How do you grip a helical surface that offers little large hydrophobic bulk? This site, on a LysR-family regulatory helix-turn-helix protein from Alphaproteobacteria, mixes alanine and proline with hydroxyls and charged side chains. A binder has to cover shallow nonpolar patches while compensating the polar groups it strips of water.

Target sequence: MLVRHLSYFVALAREQHFARAANACAISQPTLSAAIARLESDLSTPLVRRGRRFEGLTPEGERLLEWARGVVADYERLCGDLQGMRGRV

Starting minibinder, 91 residues: GHPLDAEQREDLATLEEIRARARRPAFAARIDDLIEALRTGRLPEEVKRRYHAFLDALADDAISEEFFKSSDGEDFWKVHEIYLRIRRRNQ

All the structures and outcomes here were computed from predicted complexes and their interfaces, and none was measured. Each mutant was made from the best design so far, called the parent, and compared with it.

## Mutant 1: L84N

When L84N was introduced, the predicted complex was weaker. Leu84, on binder helix 5, had rested against the target's Glu40, Ser44 and Pro46, and the mutant could not be placed reliably. Asparagine is similar in size, so the loss of nonpolar surface was the likely cause.

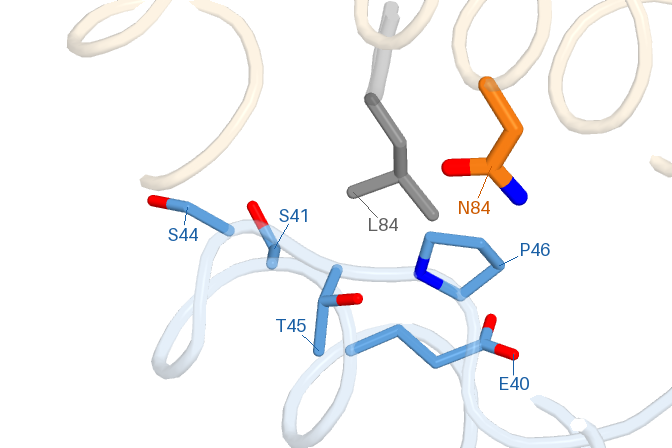
L84N, with the old side chain in gray, the new one in orange, and target residues including Glu40, Ser44 and Pro46 in blue. Each close-up shows one of several predicted models, with close polar atoms joined by dashes; some don't hold up in repeat predictions, and the text doesn't count them.

## Mutant 2: L55A

The L55A mutant was predicted to be less able to bind. Leu55, on binder helix 3, had covered target Ala37 and Arg38. Alanine gave no dependable binding arrangement, probably because a methyl group could not fill that space.

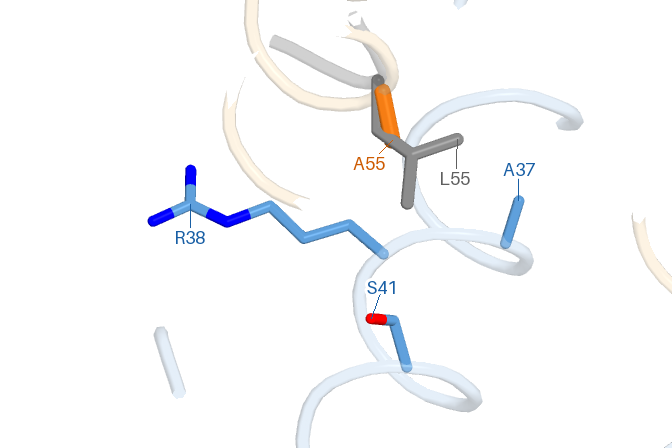
L55A beside target Ala37, Arg38 and Ser41.

## Mutant 3: Q91M

Compared with the parent, Q91M showed essentially no change in predicted affinity. The binder's last residue traded a hydrogen bond to target Ser44 for packing against the same serine, apparently an even exchange. The parent was kept.

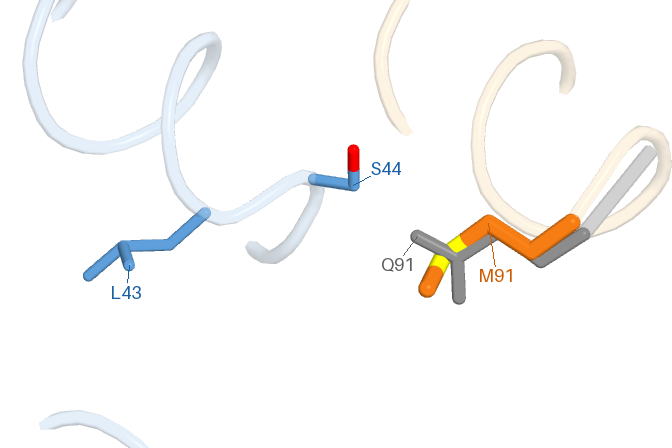
Q91M near target Leu43 and Ser44.

## Mutant 4: D56L

With the parent as the baseline, D56L sharply lowered computed affinity. Asp56, on binder helix 3, had formed a salt bridge with target Arg38. Leucine has no charge to offer the arginine, and the mutant's position on the target became uncertain.

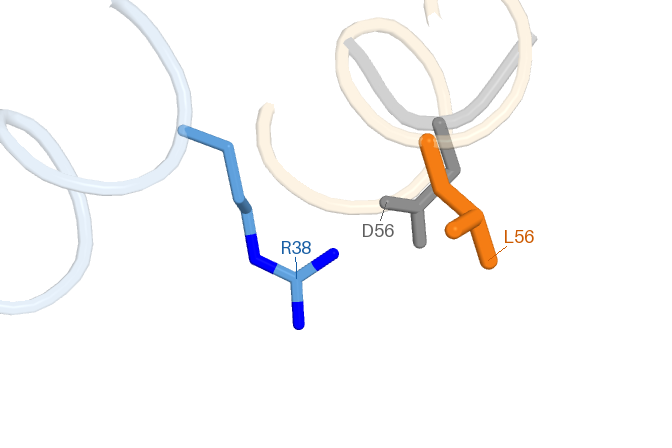
D56L with target Arg38.

## Mutant 5: A59F

Introducing A59F left predicted binding about the same. Ala59, on binder helix 3, had only grazed target Thr31 and Ala34, whereas the ring lay against target His5, Ala34 and Ala35. The extra packing brought no evident benefit, so alanine stayed.

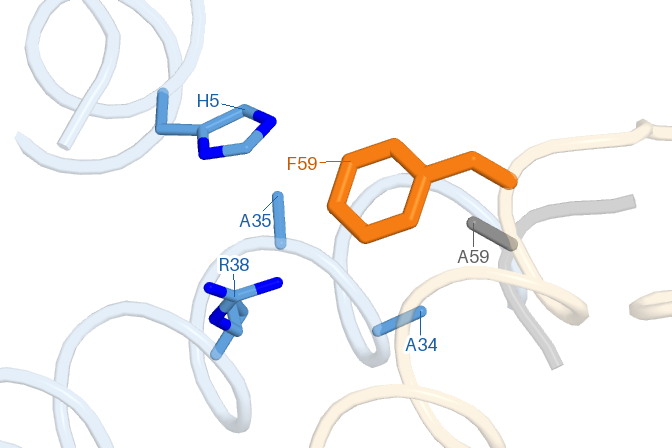
A59F among target His5, Ala34, Ala35 and Arg38.

## Mutant 6: H52N

When H52N was introduced, the modelled complex was far tighter, and this became the parent. On binder helix 3, both side chains packed against target Arg38 and hydrogen-bonded to target Ser41, so the contacts did not explain the gain. Perhaps the smaller amide fitted more comfortably.

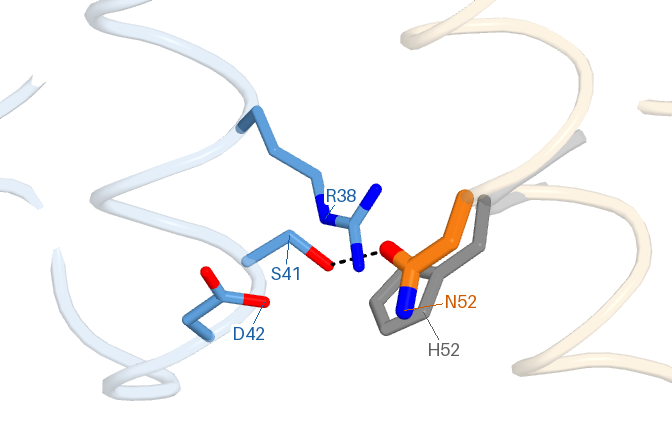
H52N beside target Arg38, Ser41 and Asp42.

## Mutant 7: R87A

The R87A mutant was expected to bind better and was carried forward. Arg87, on binder helix 5, had hydrogen-bonded to the target's Ser41 backbone and to Ser44, which alanine merely brushed. However, binder Tyr83 gained packing and a hydrogen bond with target Ser41, and binder Leu84 reached target Thr45. The long arginine may have kept its neighbours from settling in.

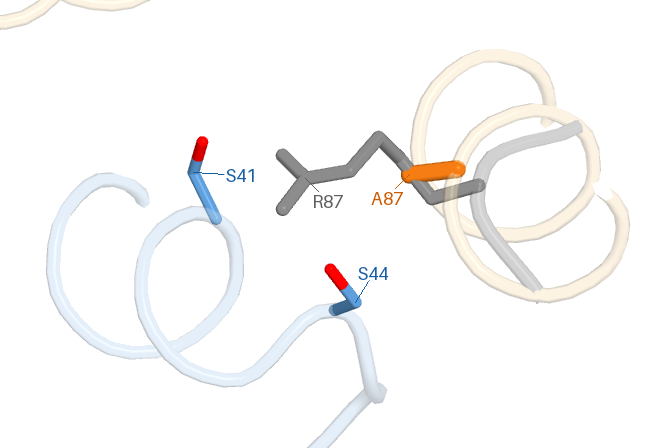
R87A with target Ser41 and Ser44.

## Mutant 8: R42E

Relative to the parent, R42E showed no real change in computed affinity and was not retained. This binder loop position made no lasting target contact with either charge, which probably explained the indifference.

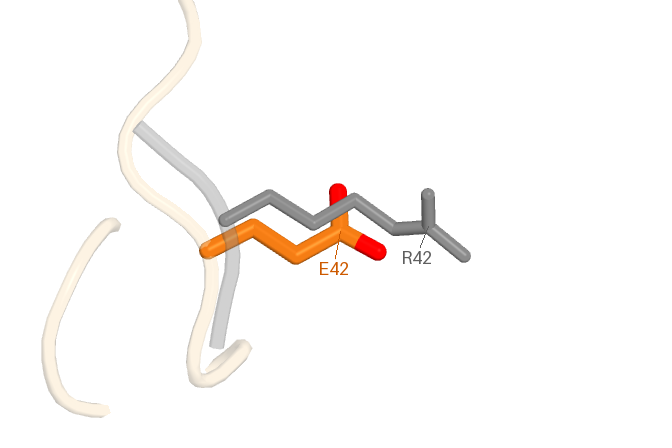
R42E, with no target residue close enough to draw.

## Mutant 9: N52Y

Against the parent, N52Y greatly lowered predicted affinity. Tyrosine still lay against target Arg38, but it now pressed on target Ser41 and hydrogen-bonded to its backbone, while binder Tyr83 lost its bond to that serine. The ring seemed to crowd this polar spot.

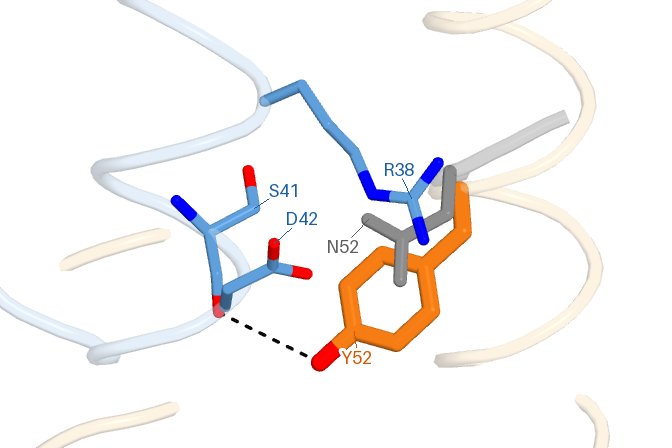
N52Y near target Arg38, Ser41 and Asp42.

## Mutant 10: Y83D and Q91S

Introducing Y83D and Q91S together reduced modelled binding severely. Binder Tyr83 and Gln91 had supplied packing and hydrogen bonds to target Ser41 and Ser44, respectively, and neither shorter replacement held a contact. Binder Ala59 also exchanged its backbone hydrogen bond to target Thr31 for packing against target Ala34 and Ala35. The two mutations' effects could not be separated.

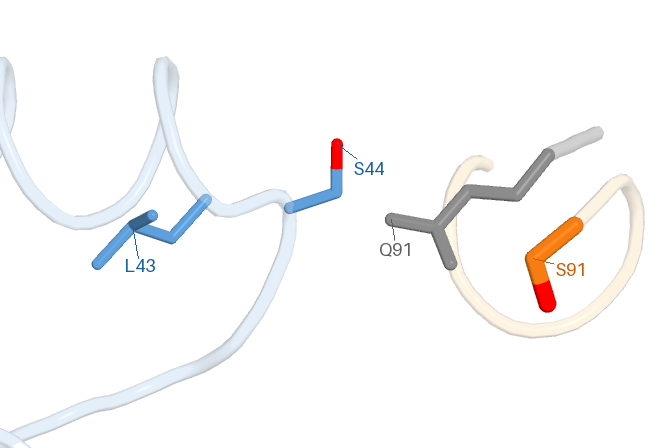
Q91S near target Leu43 and Ser44.

## Mutant 11: N52L and D61P

When N52L and D61P were introduced, the predicted complex was far weaker. Leucine packed against target Arg38 and Ser41 but could not replace asparagine's hydrogen bond, and binder Tyr83 lost its bond to that serine too. On binder helix 4, Asp61 had hydrogen-bonded to target Ser28 and Thr31, while proline only skimmed the threonine. Either mutation could have contributed.

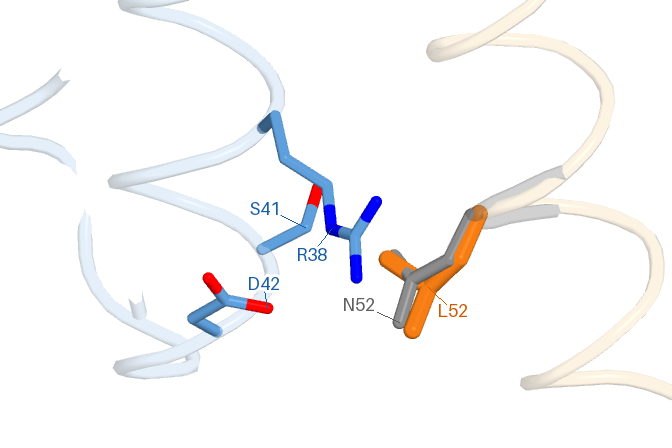
N52L beside target Arg38, Ser41 and Asp42.

## Mutant 12: D61P and R88G

The mutant with D61P and R88G was predicted to bind better and became the parent. Proline again gave up the bonds to target Ser28 and Thr31. On binder helix 5, replacing Arg88 removed a hydrogen bond to target Thr45 and left glycine glancing off target Ser44. That serine gained packing from binder Ala87 but lost it from binder Leu84, along with its bond to binder Gln91.

These changes, mostly losses, did not explain the improvement, and neither mutation was tested alone. Still, proline was tolerated here, which hinted that N52L had been the trouble in the previous mutant.

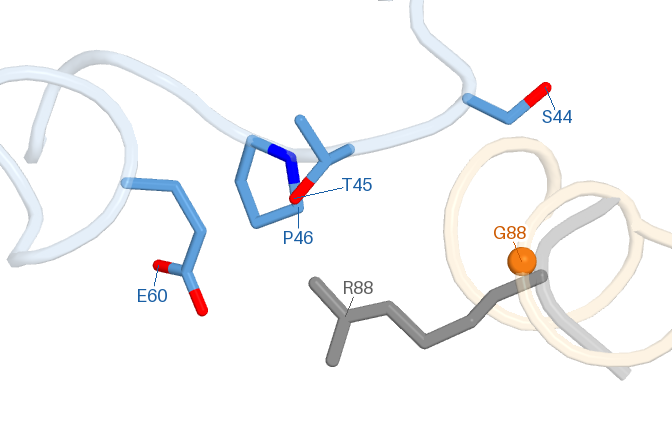
R88G with target Ser44, Thr45, Pro46 and Glu60.

## Mutant 13: F76Y

Compared with the parent, F76Y showed a loss of predicted affinity. Phe76, on binder helix 5, had no persistent target contact in this parent, and tyrosine scarcely reached target Ala37. The contacts gave no clear reason, though burying an unpaired hydroxyl was one possibility.

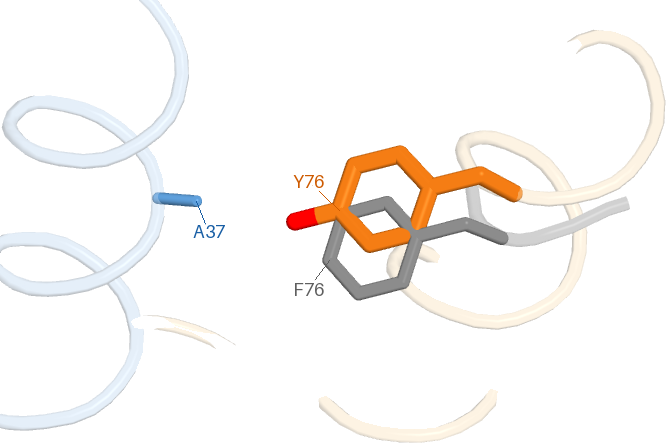
F76Y near target Ala37.

## Mutant 14: H80W

With the parent as the baseline, H80W lowered computed affinity steeply. Like His80 on binder helix 5, tryptophan covered target Ala37 and hydrogen-bonded to target Glu40. It also reached target Ser41, and binder Gln91 regained its bond to target Ser44. Despite these additions, the indole may simply have been too bulky.

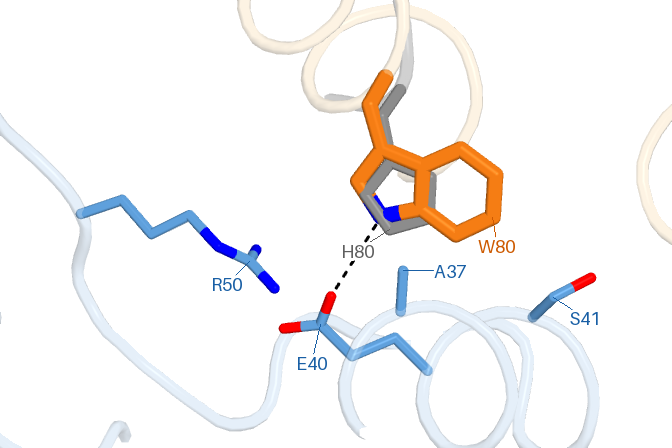
H80W among target Ala37, Glu40, Ser41 and Arg50.

## Mutant 15: D56M

Introducing D56M was predicted to weaken binding greatly, and no trustworthy arrangement of the complex emerged. Flexible methionine did not rescue what branched leucine had lost, suggesting that the salt bridge from binder Asp56 to target Arg38 was what mattered.

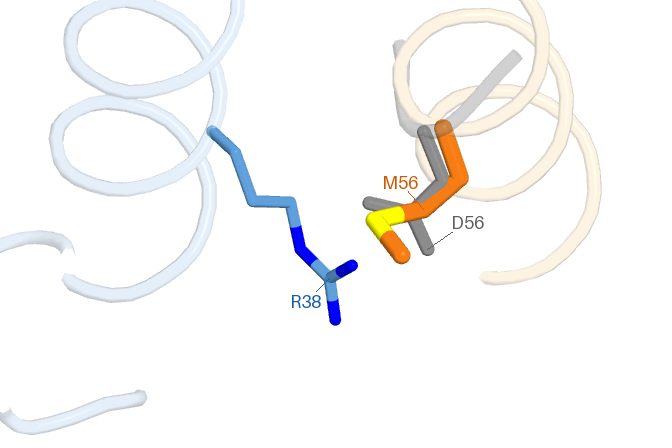
D56M, laid onto the parent's pose, with target Arg38.

## Mutant 16: N52Y

When N52Y was introduced into the current parent, the modelled complex was again far weaker. Tyrosine bonded to the target's Ser41 backbone and this time lost the packing against target Arg38. Binder Lys48, Ala59 and Tyr83 lost hydrogen bonds to target Ser44, Thr31 and Ser41, respectively. New packing by binder Phe76 and Leu84 apparently could not compensate.

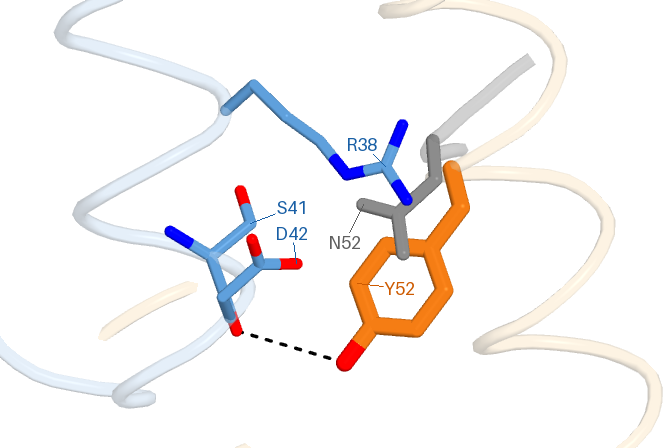
N52Y with target Arg38, Ser41 and Asp42.

## Mutant 17: L55M

The L55M mutant was expected to bind less well. Methionine kept leucine's contacts with target Ala37 and Arg38 and added target Ser41, so no missing contact accounted for the drop. Together with L55A, this suggested that leucine's size and branched shape suited the patch.

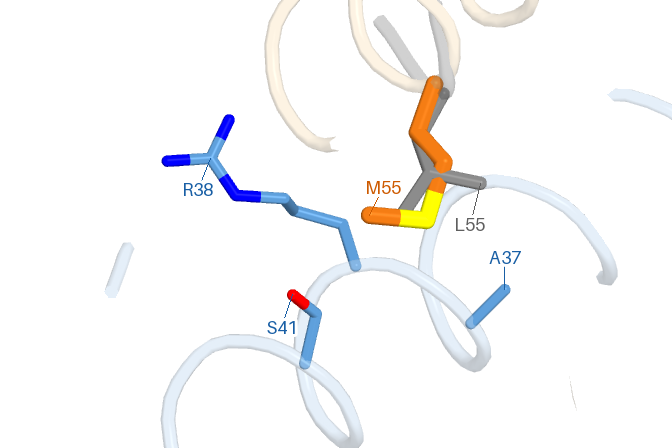
L55M beside target Ala37, Arg38 and Ser41.

## Mutant 18: S64G

Relative to the parent, S64G showed a gain in predicted affinity and was kept. Both serine and glycine, on binder helix 4, only brushed target Pro30. However, binder Glu65 now packed against that proline, and binder Gln91 bonded to the target's Ser44 backbone. Removing the side chain may have let the binder reseat itself.

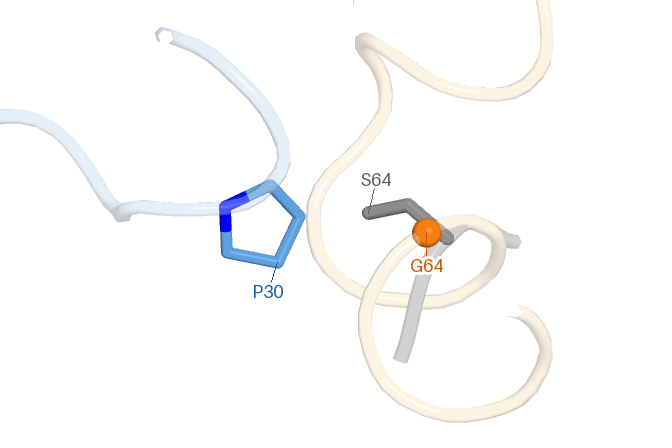
S64G near target Pro30.

## What the predictions favor

The S64G mutant was the best design overall, with far better predicted binding than the start and a confidently modelled interface. It carried H52N, D61P, S64G, R87A and R88G.

Final sequence: GHPLDAEQREDLATLEEIRARARRPAFAARIDDLIEALRTGRLPEEVKRRYNAFLDALADPAIGEEFFKSSDGEDFWKVHEIYLRIAGRNQ

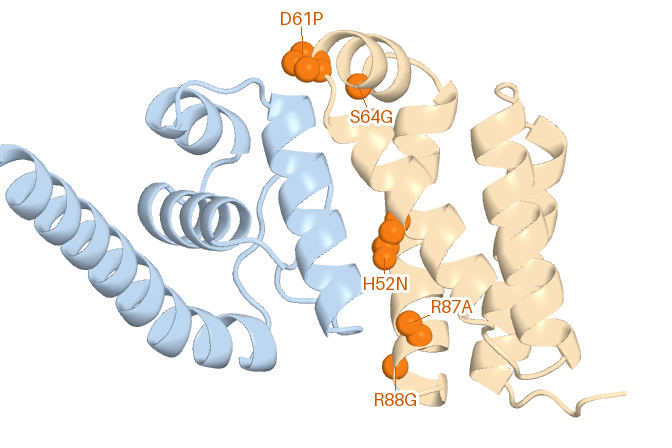
The final complex, with the target in pale blue, the binder in pale orange, and side chains that differ from the start as orange spheres.

On the binder, the predictions favored an acidic Asp56 opposite target Arg38, Leu55 over target Ala37 and Arg38, and a nonpolar Leu84 against target Glu40, Thr45 and Pro46. Target Ser41 was best served by a compact, polar Asn52 alongside the binder's Tyr83, and target Glu40 by the modest ring of binder His80. Binder Lys48, Glu65, Phe68 and Trp77 also contributed contacts but were never varied.

Small residues were favored at binder positions 64 and 87, as was glycine at 88 when paired with proline at 61. The changes to avoid were hydrophobic replacements at 56, tyrosine at 52 or 76, probably leucine at 52, tryptophan at 80, alanine or methionine at 55, asparagine at 84, and shortening 83 and 91 together. In these models, the target rewarded well-sized side chains and matched polar partners more than added contacts.